# A minibinder for a Flavobacteriales PepSY domain-containing protein

The target is a PepSY domain-containing protein from Flavobacteriales.

Target sequence: MTTEKFDITTFEKNKVNGECNYILEDGTKIKQFSTNEYYIEIITPPKPALFERYKKFYKTGELYLFFIIFPNDFIKLRKEYDKTGKLIEEIDYDKPFKFTFEQLLDLIKKEKDTIDLFDKHTIISRGVIEQDTVWEIVYRKTYGRRERIIVDGITGEILKRNYYLHLDN

Starting minibinder, the first baseline: MKFAAVSDEEMEEIEEDAEEFLRKHGYPPDDAEITEVEEVEKDGETYLNVYFRAHGQKFRFRRKR

The two are predicted to dock like this:
């Protein structure tokens, strides 16, 4: 059950070029904007926090969707509500990954290369390739070169290491 | 994104396969967005590597052409 509402009046009053951006006392960044169907709010806690909260509200103001995400590619949690505030679906996307994100961070720390989680070129994603539940780590080793590590999402074994050439735009 | 040349019928089959792939791996079978279809040869057979996203995650499966 949620009673959360998007503050439409404040957003419409304060928006600049369709967006509101502000920072809370603790350093948390709030970005708000609208689409044709929804109001969107993205909550980004200050470092060292790694996860954002992403909210969609109906145009009438009620919370519709709540996500916890790692920016750029994967969702940890999805909650869906009806217009009365009743939780109608909850999906824990972490559940298949017995080798957890925290364990993946420990693996990253053991790597010979320094992998900066806040670097814009670092991408951590996950999913399924054929039969394998996997984590994927992509990072910039040098200008024009991206390293890729595929890690078993159950056991934590490194399944593949390769690289590719990339032109930074 | 690279898409092999596929018919509308073949694309429909690919989309159904993606939904089945999601179900097989414990995901809701909706929200599949095909992002790439790559033709590959293996052992004299032609396959399609199908890449898709769903539920904030990345997926790849292979289907025989």

Every structure and verdict here is a structure prediction model's reading of the interface, not a laboratory measurement.

## Trial 1: F21Y and R62N

The consequence of combining F21Y with R62N is predicted to be weakened binding, so the baseline stays as it is. In the baseline, the binder's F21, on helix 1, rests against the target's V128 and E130. R62, on strand 3, reaches E130 through a backbone hydrogen bond. The model cannot place the variant reliably, so the fate of these contacts is unknown. One possible reason is that tyrosine's hydroxyl brings polarity to a spot where F21 offers a purely hydrophobic ring, but R62N may contribute as well.

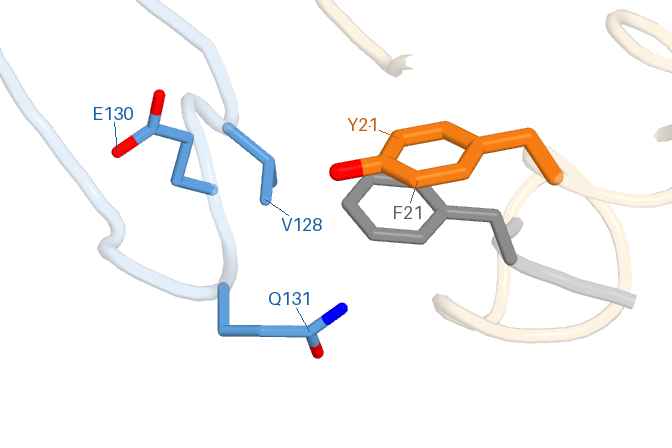
Close-up of F21Y near the target's V128, E130 and Q131, with the old side chain in gray, the new one in orange and target residues in blue. In every panel, a dashed line is a polar contact in that particular model; the text goes by what most predictions agree on, which may be fewer bonds.

## Trial 2: E15L and N49D

As a variant of the baseline, the binder carrying E15L and N49D is predicted to be about equally effective, and neither replacement is carried forward. E15, on helix 1, has no lasting contact with the target, and L15 has none either. N49, on strand 2, also starts without one. D49 places a negative charge in the neighborhood of the target's E130, which is negative too. Like charges repel, but here the effect is presumably too weak to shift the prediction.

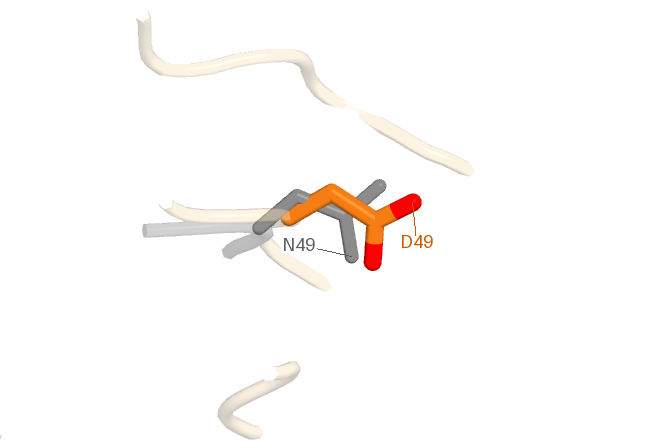
Close-up of N49D, with no target residue near enough to be drawn.

## Trial 3: F21E and K24Y

Entry for the variant with F21E and K24Y: the predicted verdict is a severely impaired binder, and the baseline is unchanged. F21 again starts against the target's V128 and E130, while its helix 1 neighbor K24 makes no steady contact. The variant has no dependable modelled position. A likely contributor is E21, which swaps a hydrophobic ring for a negative charge close to the target's own E130. K24Y changes at the same time, so the loss cannot be assigned to F21E alone.

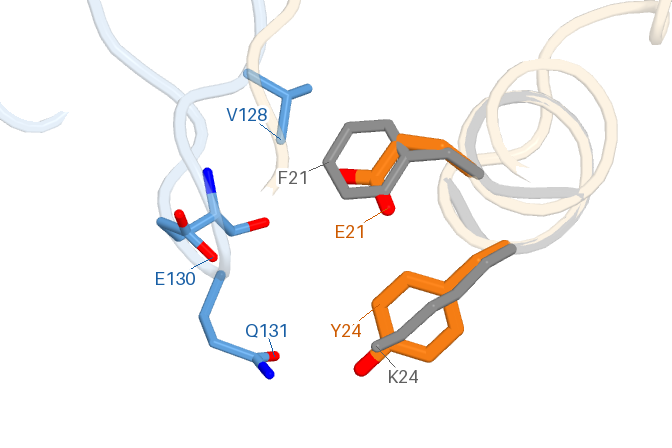
Close-up of F21E and K24Y, laid onto the earlier design's pose, near the target's V128, E130 and Q131.

## Trial 4: F21Y and H55N

The consequence of F21Y together with H55N is predicted to be greatly weakened binding, and the baseline stands. F21Y returns here with a different partner. H55, in the loop before strand 3, both touches the target's Y93 and forms a hydrogen bond with it. The model offers no reliable placement for N55 or Y21. Asparagine is smaller than histidine and has no aromatic ring to set against Y93, which may explain part of the drop, though the two replacements are not separated.

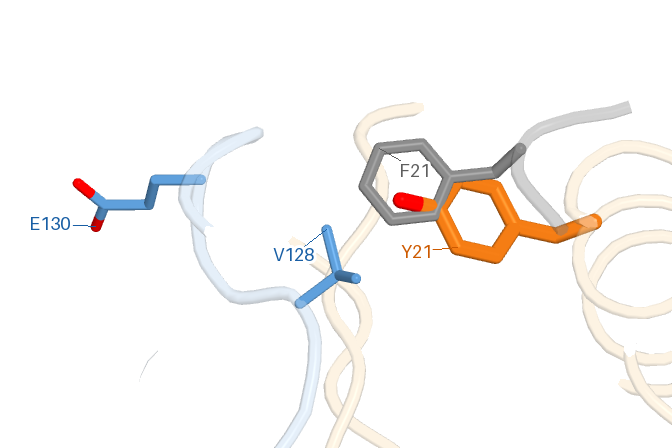
Close-up of F21Y near the target's V128 and E130.

## Trial 5: E19K and H25Q

As a variant of the baseline, the binder with E19K and H25Q is predicted to be stronger, and both replacements carry forward into the new baseline. Both positions lie on helix 1. Residue 19 has no steady target contact as glutamate or as lysine, and residue 25 sits against the target's V128 as histidine or as glutamine. The modelled changes appear elsewhere: the binder's Y27 now also touches I91, and its Q57 also touches G127. Those gains are modest, and the contacts do not show how the two replacements bring them about.

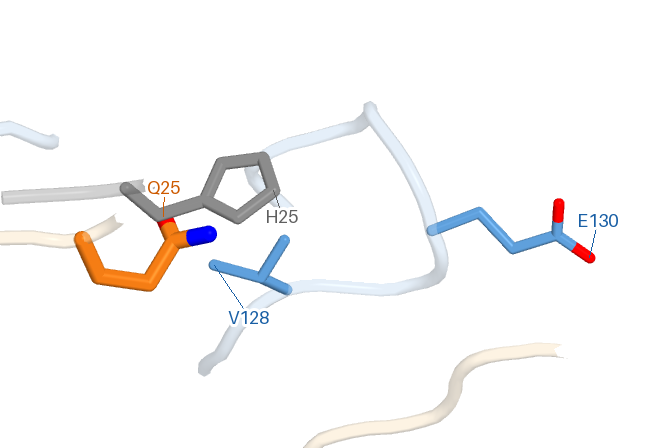
Close-up of H25Q near the target's V128 and E130.

## Trial 6: F59W and F61W

Entry for the variant with F59W and F61W: the predicted verdict is a severely impaired binder, and the baseline is kept. Both residues are on strand 3. F59 lies against the target's V128, while F61 only grazes E130. Neither tryptophan receives a trustworthy position. Tryptophan is bulkier than phenylalanine, so a plausible inference is that the extra size does not fit at one or both positions. The trial does not show which.

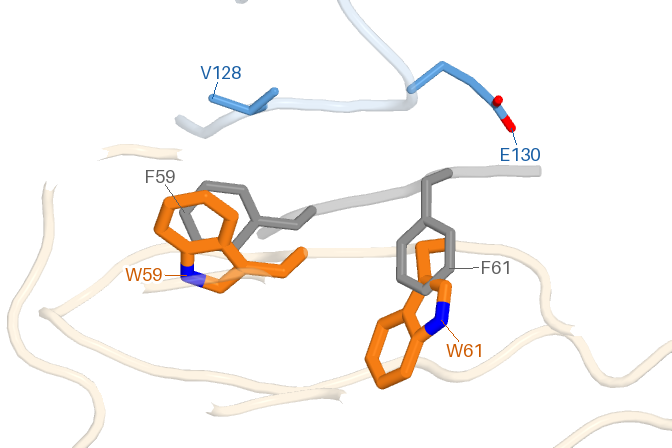
Close-up of F59W and F61W near the target's V128 and E130.

## Trial 7: Q57L and K58F

The consequence of Q57L with K58F is predicted to be strengthened binding, and both replacements join the baseline. On strand 3, Q57 touches the target's R126 and G127; L57 keeps both and adds F97. K58 begins with a salt bridge to E136, contact with S125, and backbone hydrogen bonds with R126 and V128. F58 gives up the salt bridge but keeps the backbone bonds, and it now lies against S125, R126, G127, I129, V134 and E136. The broader hydrophobic contact probably outweighs the lost charge pairing, with the credit shared between the two replacements.

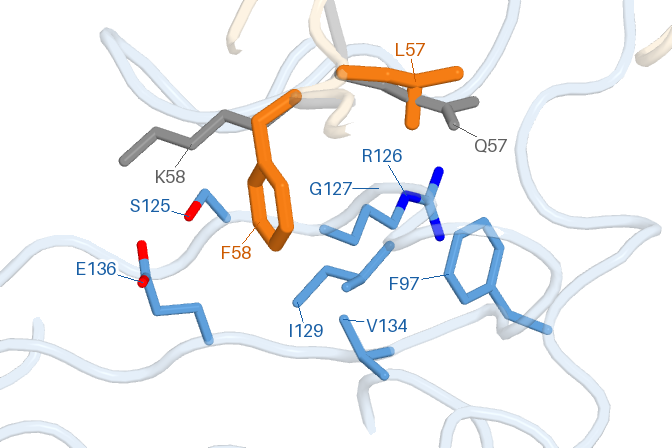
Close-up of Q57L and K58F near the target's F97, S125, R126, G127, I129, V134 and E136.

## Trial 8: G56M and R60Y

As a variant of the baseline, the binder with G56M and R60Y is predicted to be weaker, so neither replacement is kept. G56, in the loop before strand 3, makes only marginal contact with the target, whereas M56 reaches N72, D73, F74 and I75. R60, on strand 3, pairs its positive charge with E130. Y60 retains the backbone hydrogen bonds with V128 and E130 and the contact with I129, but it cannot form that salt bridge. The binder's L57 also loses F97. These losses may outweigh what M56 gains.

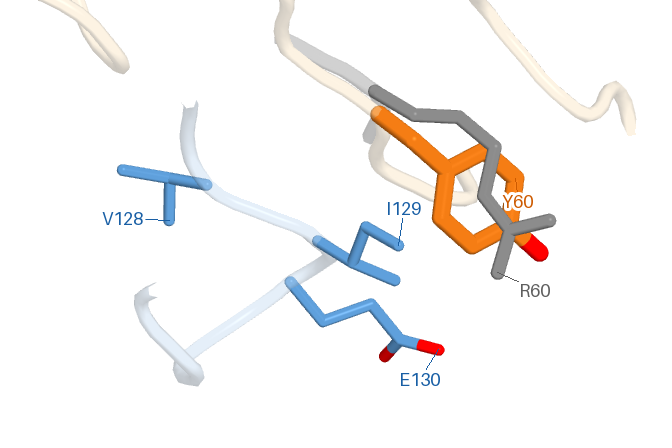
Close-up of R60Y near the target's V128, I129 and E130.

## Trial 9: Y27L and F61N

Entry for the variant with Y27L and F61N: the predicted verdict is a severely impaired binder, and the baseline remains. Y27, in the loop after helix 1, lies against the target's I91 and Y93. F61, on strand 3, has only slight contact with E130. The model finds no dependable arrangement for the variant. Leucine is hydrophobic but lacks tyrosine's aromatic ring, which may matter beside Y93. F61N could also be responsible.

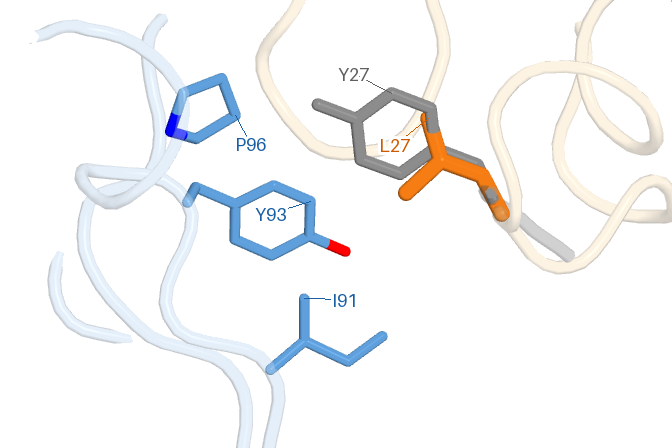
Close-up of Y27L near the target's I91, Y93 and P96.

## Trial 10: F21I and Q25W

The consequence of F21I with Q25W is predicted to be strengthened binding, and both replacements enter the baseline. On helix 1, I21 loses the contacts that F21 made with the target's V128 and E130. W25 does the opposite: where Q25 touches only V128, the tryptophan covers P96, V128 and T133. Its large aromatic surface probably more than makes up for the loss at position 21, although neither replacement is tested alone.

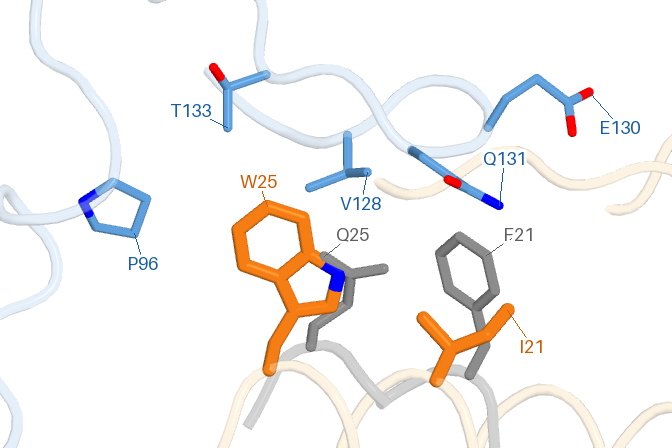
Close-up of F21I and Q25W near the target's P96, V128, E130, Q131 and T133.

## Trial 11: Y27I and R60L

As a variant of the baseline, the binder with Y27I and R60L is predicted to be far weaker, and the baseline holds. Y27 starts against the target's I91 and Y93, but I27 has no steady contact, and the neighboring P28 also loses I91. L60 keeps everything modelled for R60 in this baseline: backbone hydrogen bonds with V128 and E130, and contact with I129. The binder's L57 gains Y93, evidently without enough benefit. The visible damage is around position 27, which suggests that losing the aromatic ring is costly there, but R60L may still play a part.

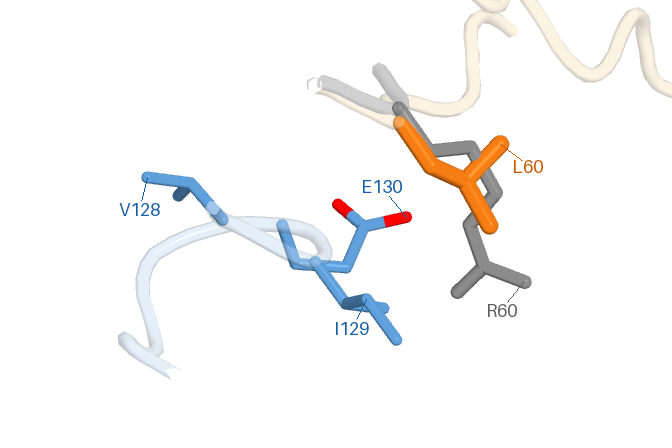
Close-up of R60L near the target's V128, I129 and E130.

## Trial 12: G56S and F58H

Entry for the variant with G56S and F58H: the predicted verdict is a severely impaired binder, and neither replacement is adopted. S56 settles against the target's F74 and I75, and the binder's R62 gains a backbone hydrogen bond to E130. At position 58 the backbone bonds with R126 and V128 survive, but H58 touches only S125, whereas F58 also covers R126, G127, V134 and E136. Histidine is more polar than phenylalanine and so probably a poorer match for this largely hydrophobic contact.

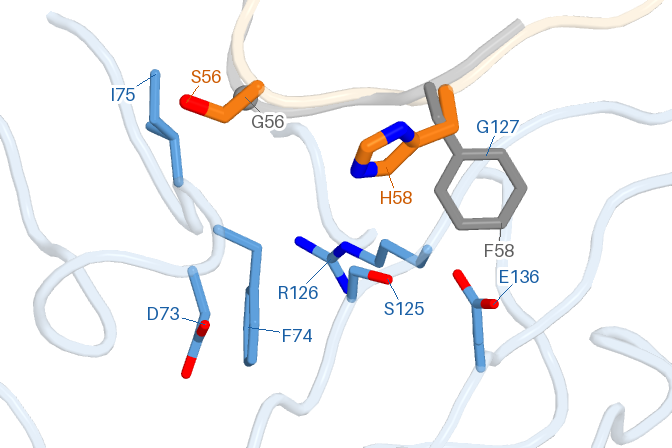
Close-up of G56S and F58H near the target's D73, F74, I75, S125, R126, G127 and E136.

## Trial 13: V6L and I14V

The consequence of V6L with I14V is predicted to be preserved binding, with no meaningful difference from the baseline, which stays in place. V6 is in a loop near the start of the binder and I14 is on helix 1. Neither residue has a steady contact with the target before or after replacement. Both changes swap one hydrophobic side chain for another of similar size, so a small effect is unsurprising.

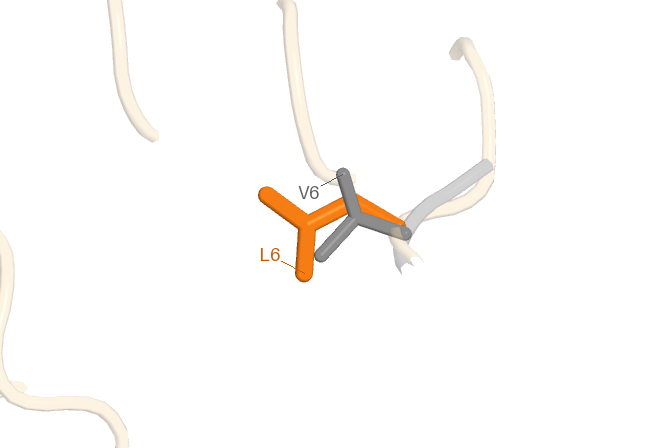
Close-up of V6L, with no target residue near enough to be drawn.

## Trial 14: I14V and D43G

As a variant of the baseline, the binder with I14V and D43G is predicted to be about equally effective, and the baseline is retained. I14V appears again, now beside a change in a loop. D43 has no steady target contact, and neither does G43. Removing the aspartate's negative charge therefore appears to matter little, probably because it lies away from the interface.

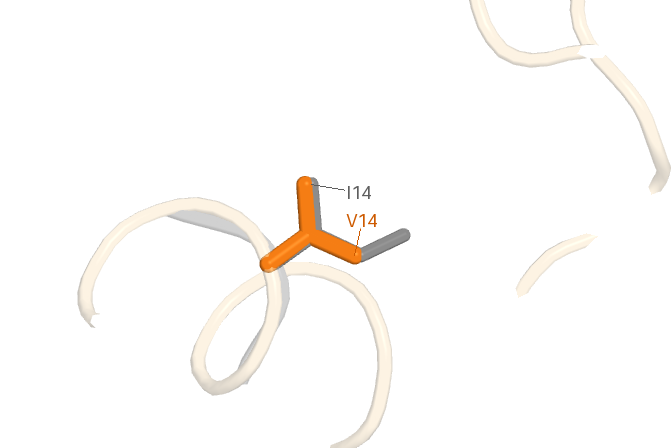
Close-up of I14V, with no target residue near enough to be drawn.

## Trial 15: K24R and F58L

Entry for the variant with K24R and F58L: the predicted verdict is a severely impaired binder, and the baseline is unchanged. K24 has no steady target contact, and arginine keeps its positive charge. F58 covers the target's S125, R126, G127, V134 and E136. The variant has no reliable modelled position. Leucine is hydrophobic but smaller than phenylalanine and not aromatic, so F58L is the likelier source of the loss, though this is not isolated.

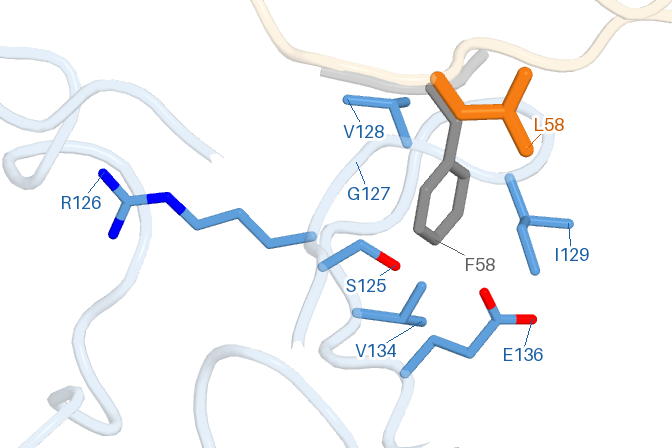
Close-up of F58L, laid onto the earlier design's pose, near the target's S125, R126, G127, V128, I129, V134 and E136.

## Trial 16: P28S and F58I

The consequence of P28S with F58I is predicted to be greatly weakened binding, and the baseline stays. P28, in the loop after helix 1, rests against the target's I91, and F58 holds its broad contact on strand 3. The model gives neither replacement a dependable place. Serine is more polar than proline, and isoleucine lacks the phenyl ring, so either change could do harm. The trial cannot apportion it.

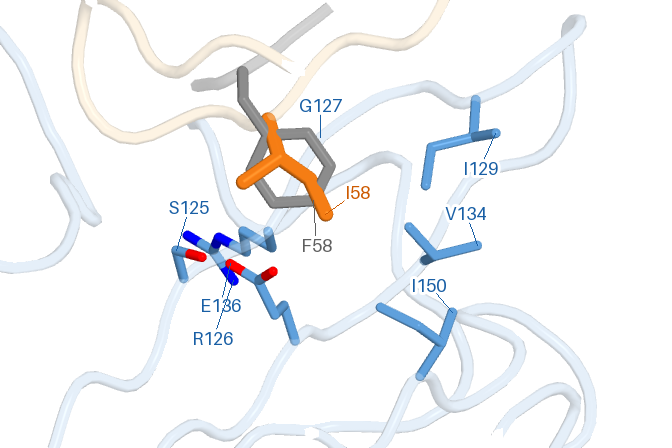
Close-up of F58I near the target's S125, R126, G127, I129, V134 and E136.

## Trial 17: K24L and H55V

As a variant of the baseline, the binder with K24L and H55V is predicted to be far weaker, and neither replacement is kept. L24, like K24, has no steady target contact. V55 still touches the target's Y93 but loses the hydrogen bond that H55 makes with it, since valine's side chain cannot form one. Two gains accompany this: the binder's R53 forms a salt bridge with D73, and L57 touches Y93. The lost polar interaction may be part of the reason, but the contacts alone do not account for so large a drop.

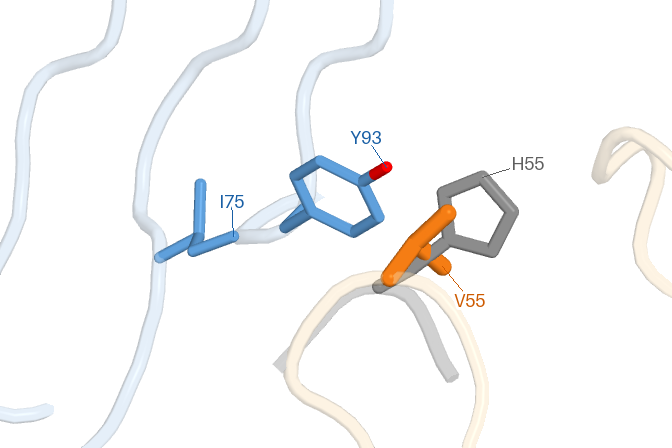
Close-up of H55V near the target's I75 and Y93.

## The best design

The overall best is the baseline set in trial 10. It differs from the starting binder by E19K, F21I, H25W, Q57L and K58F, and is predicted to be far stronger.

Best design sequence: MKFAAVSDEEMEEIEEDAKEILRKWGYPPDDAEITEVEEVEKDGETYLNVYFRAHGLFFRFRRKR

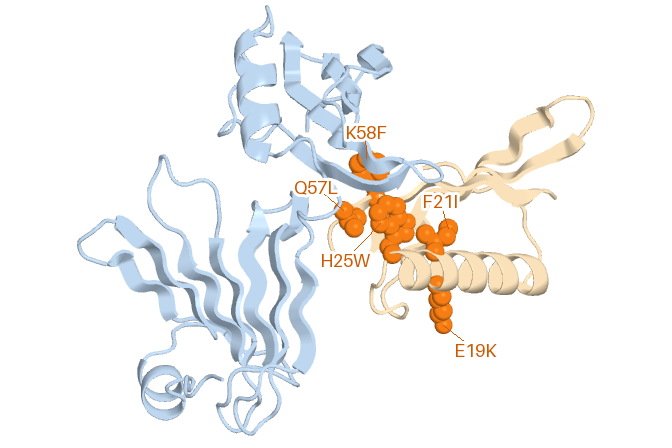
The whole complex, with the target in pale blue, the binder in pale orange and the side chains that differ from the start shown as orange spheres.

## What this target wants from a binder

The predictions favor a binder whose strand 3 runs beside the target's R126 to E130 stretch, with backbone hydrogen bonds from positions 58 and 60. Within that strand, position 58 appears to want phenylalanine. It replaces lysine in a winning pair, while histidine, leucine and isoleucine all appear in much weaker variants, each alongside another change. Leucine at 57 is favored as its partner, touching F97, R126 and G127.

On helix 1, a large aromatic residue at position 25 is favored, where tryptophan covers P96, V128 and T133. Position 21 tolerates isoleucine in that setting, while tyrosine and glutamate there accompany losses. A polar or charged group near V128 and E130 therefore looks risky.

Around the target's I91 and Y93, the predictions favor keeping Y27, P28 and H55. Leucine or isoleucine at 27, serine at 28, and asparagine or valine at 55 all occur in far weaker variants, though never alone.

Some cautions are less certain. Tryptophan at 59 and 61 together is disfavored, as is the pairing of methionine at 56 with tyrosine at 60. New contacts do not guarantee a gain, since several weaker variants also acquire some. Positions 6, 14, 15, 43 and 49 lack steady contact in the baseline, and the changes tried there make little predicted difference, so the interface positions deserve the most care.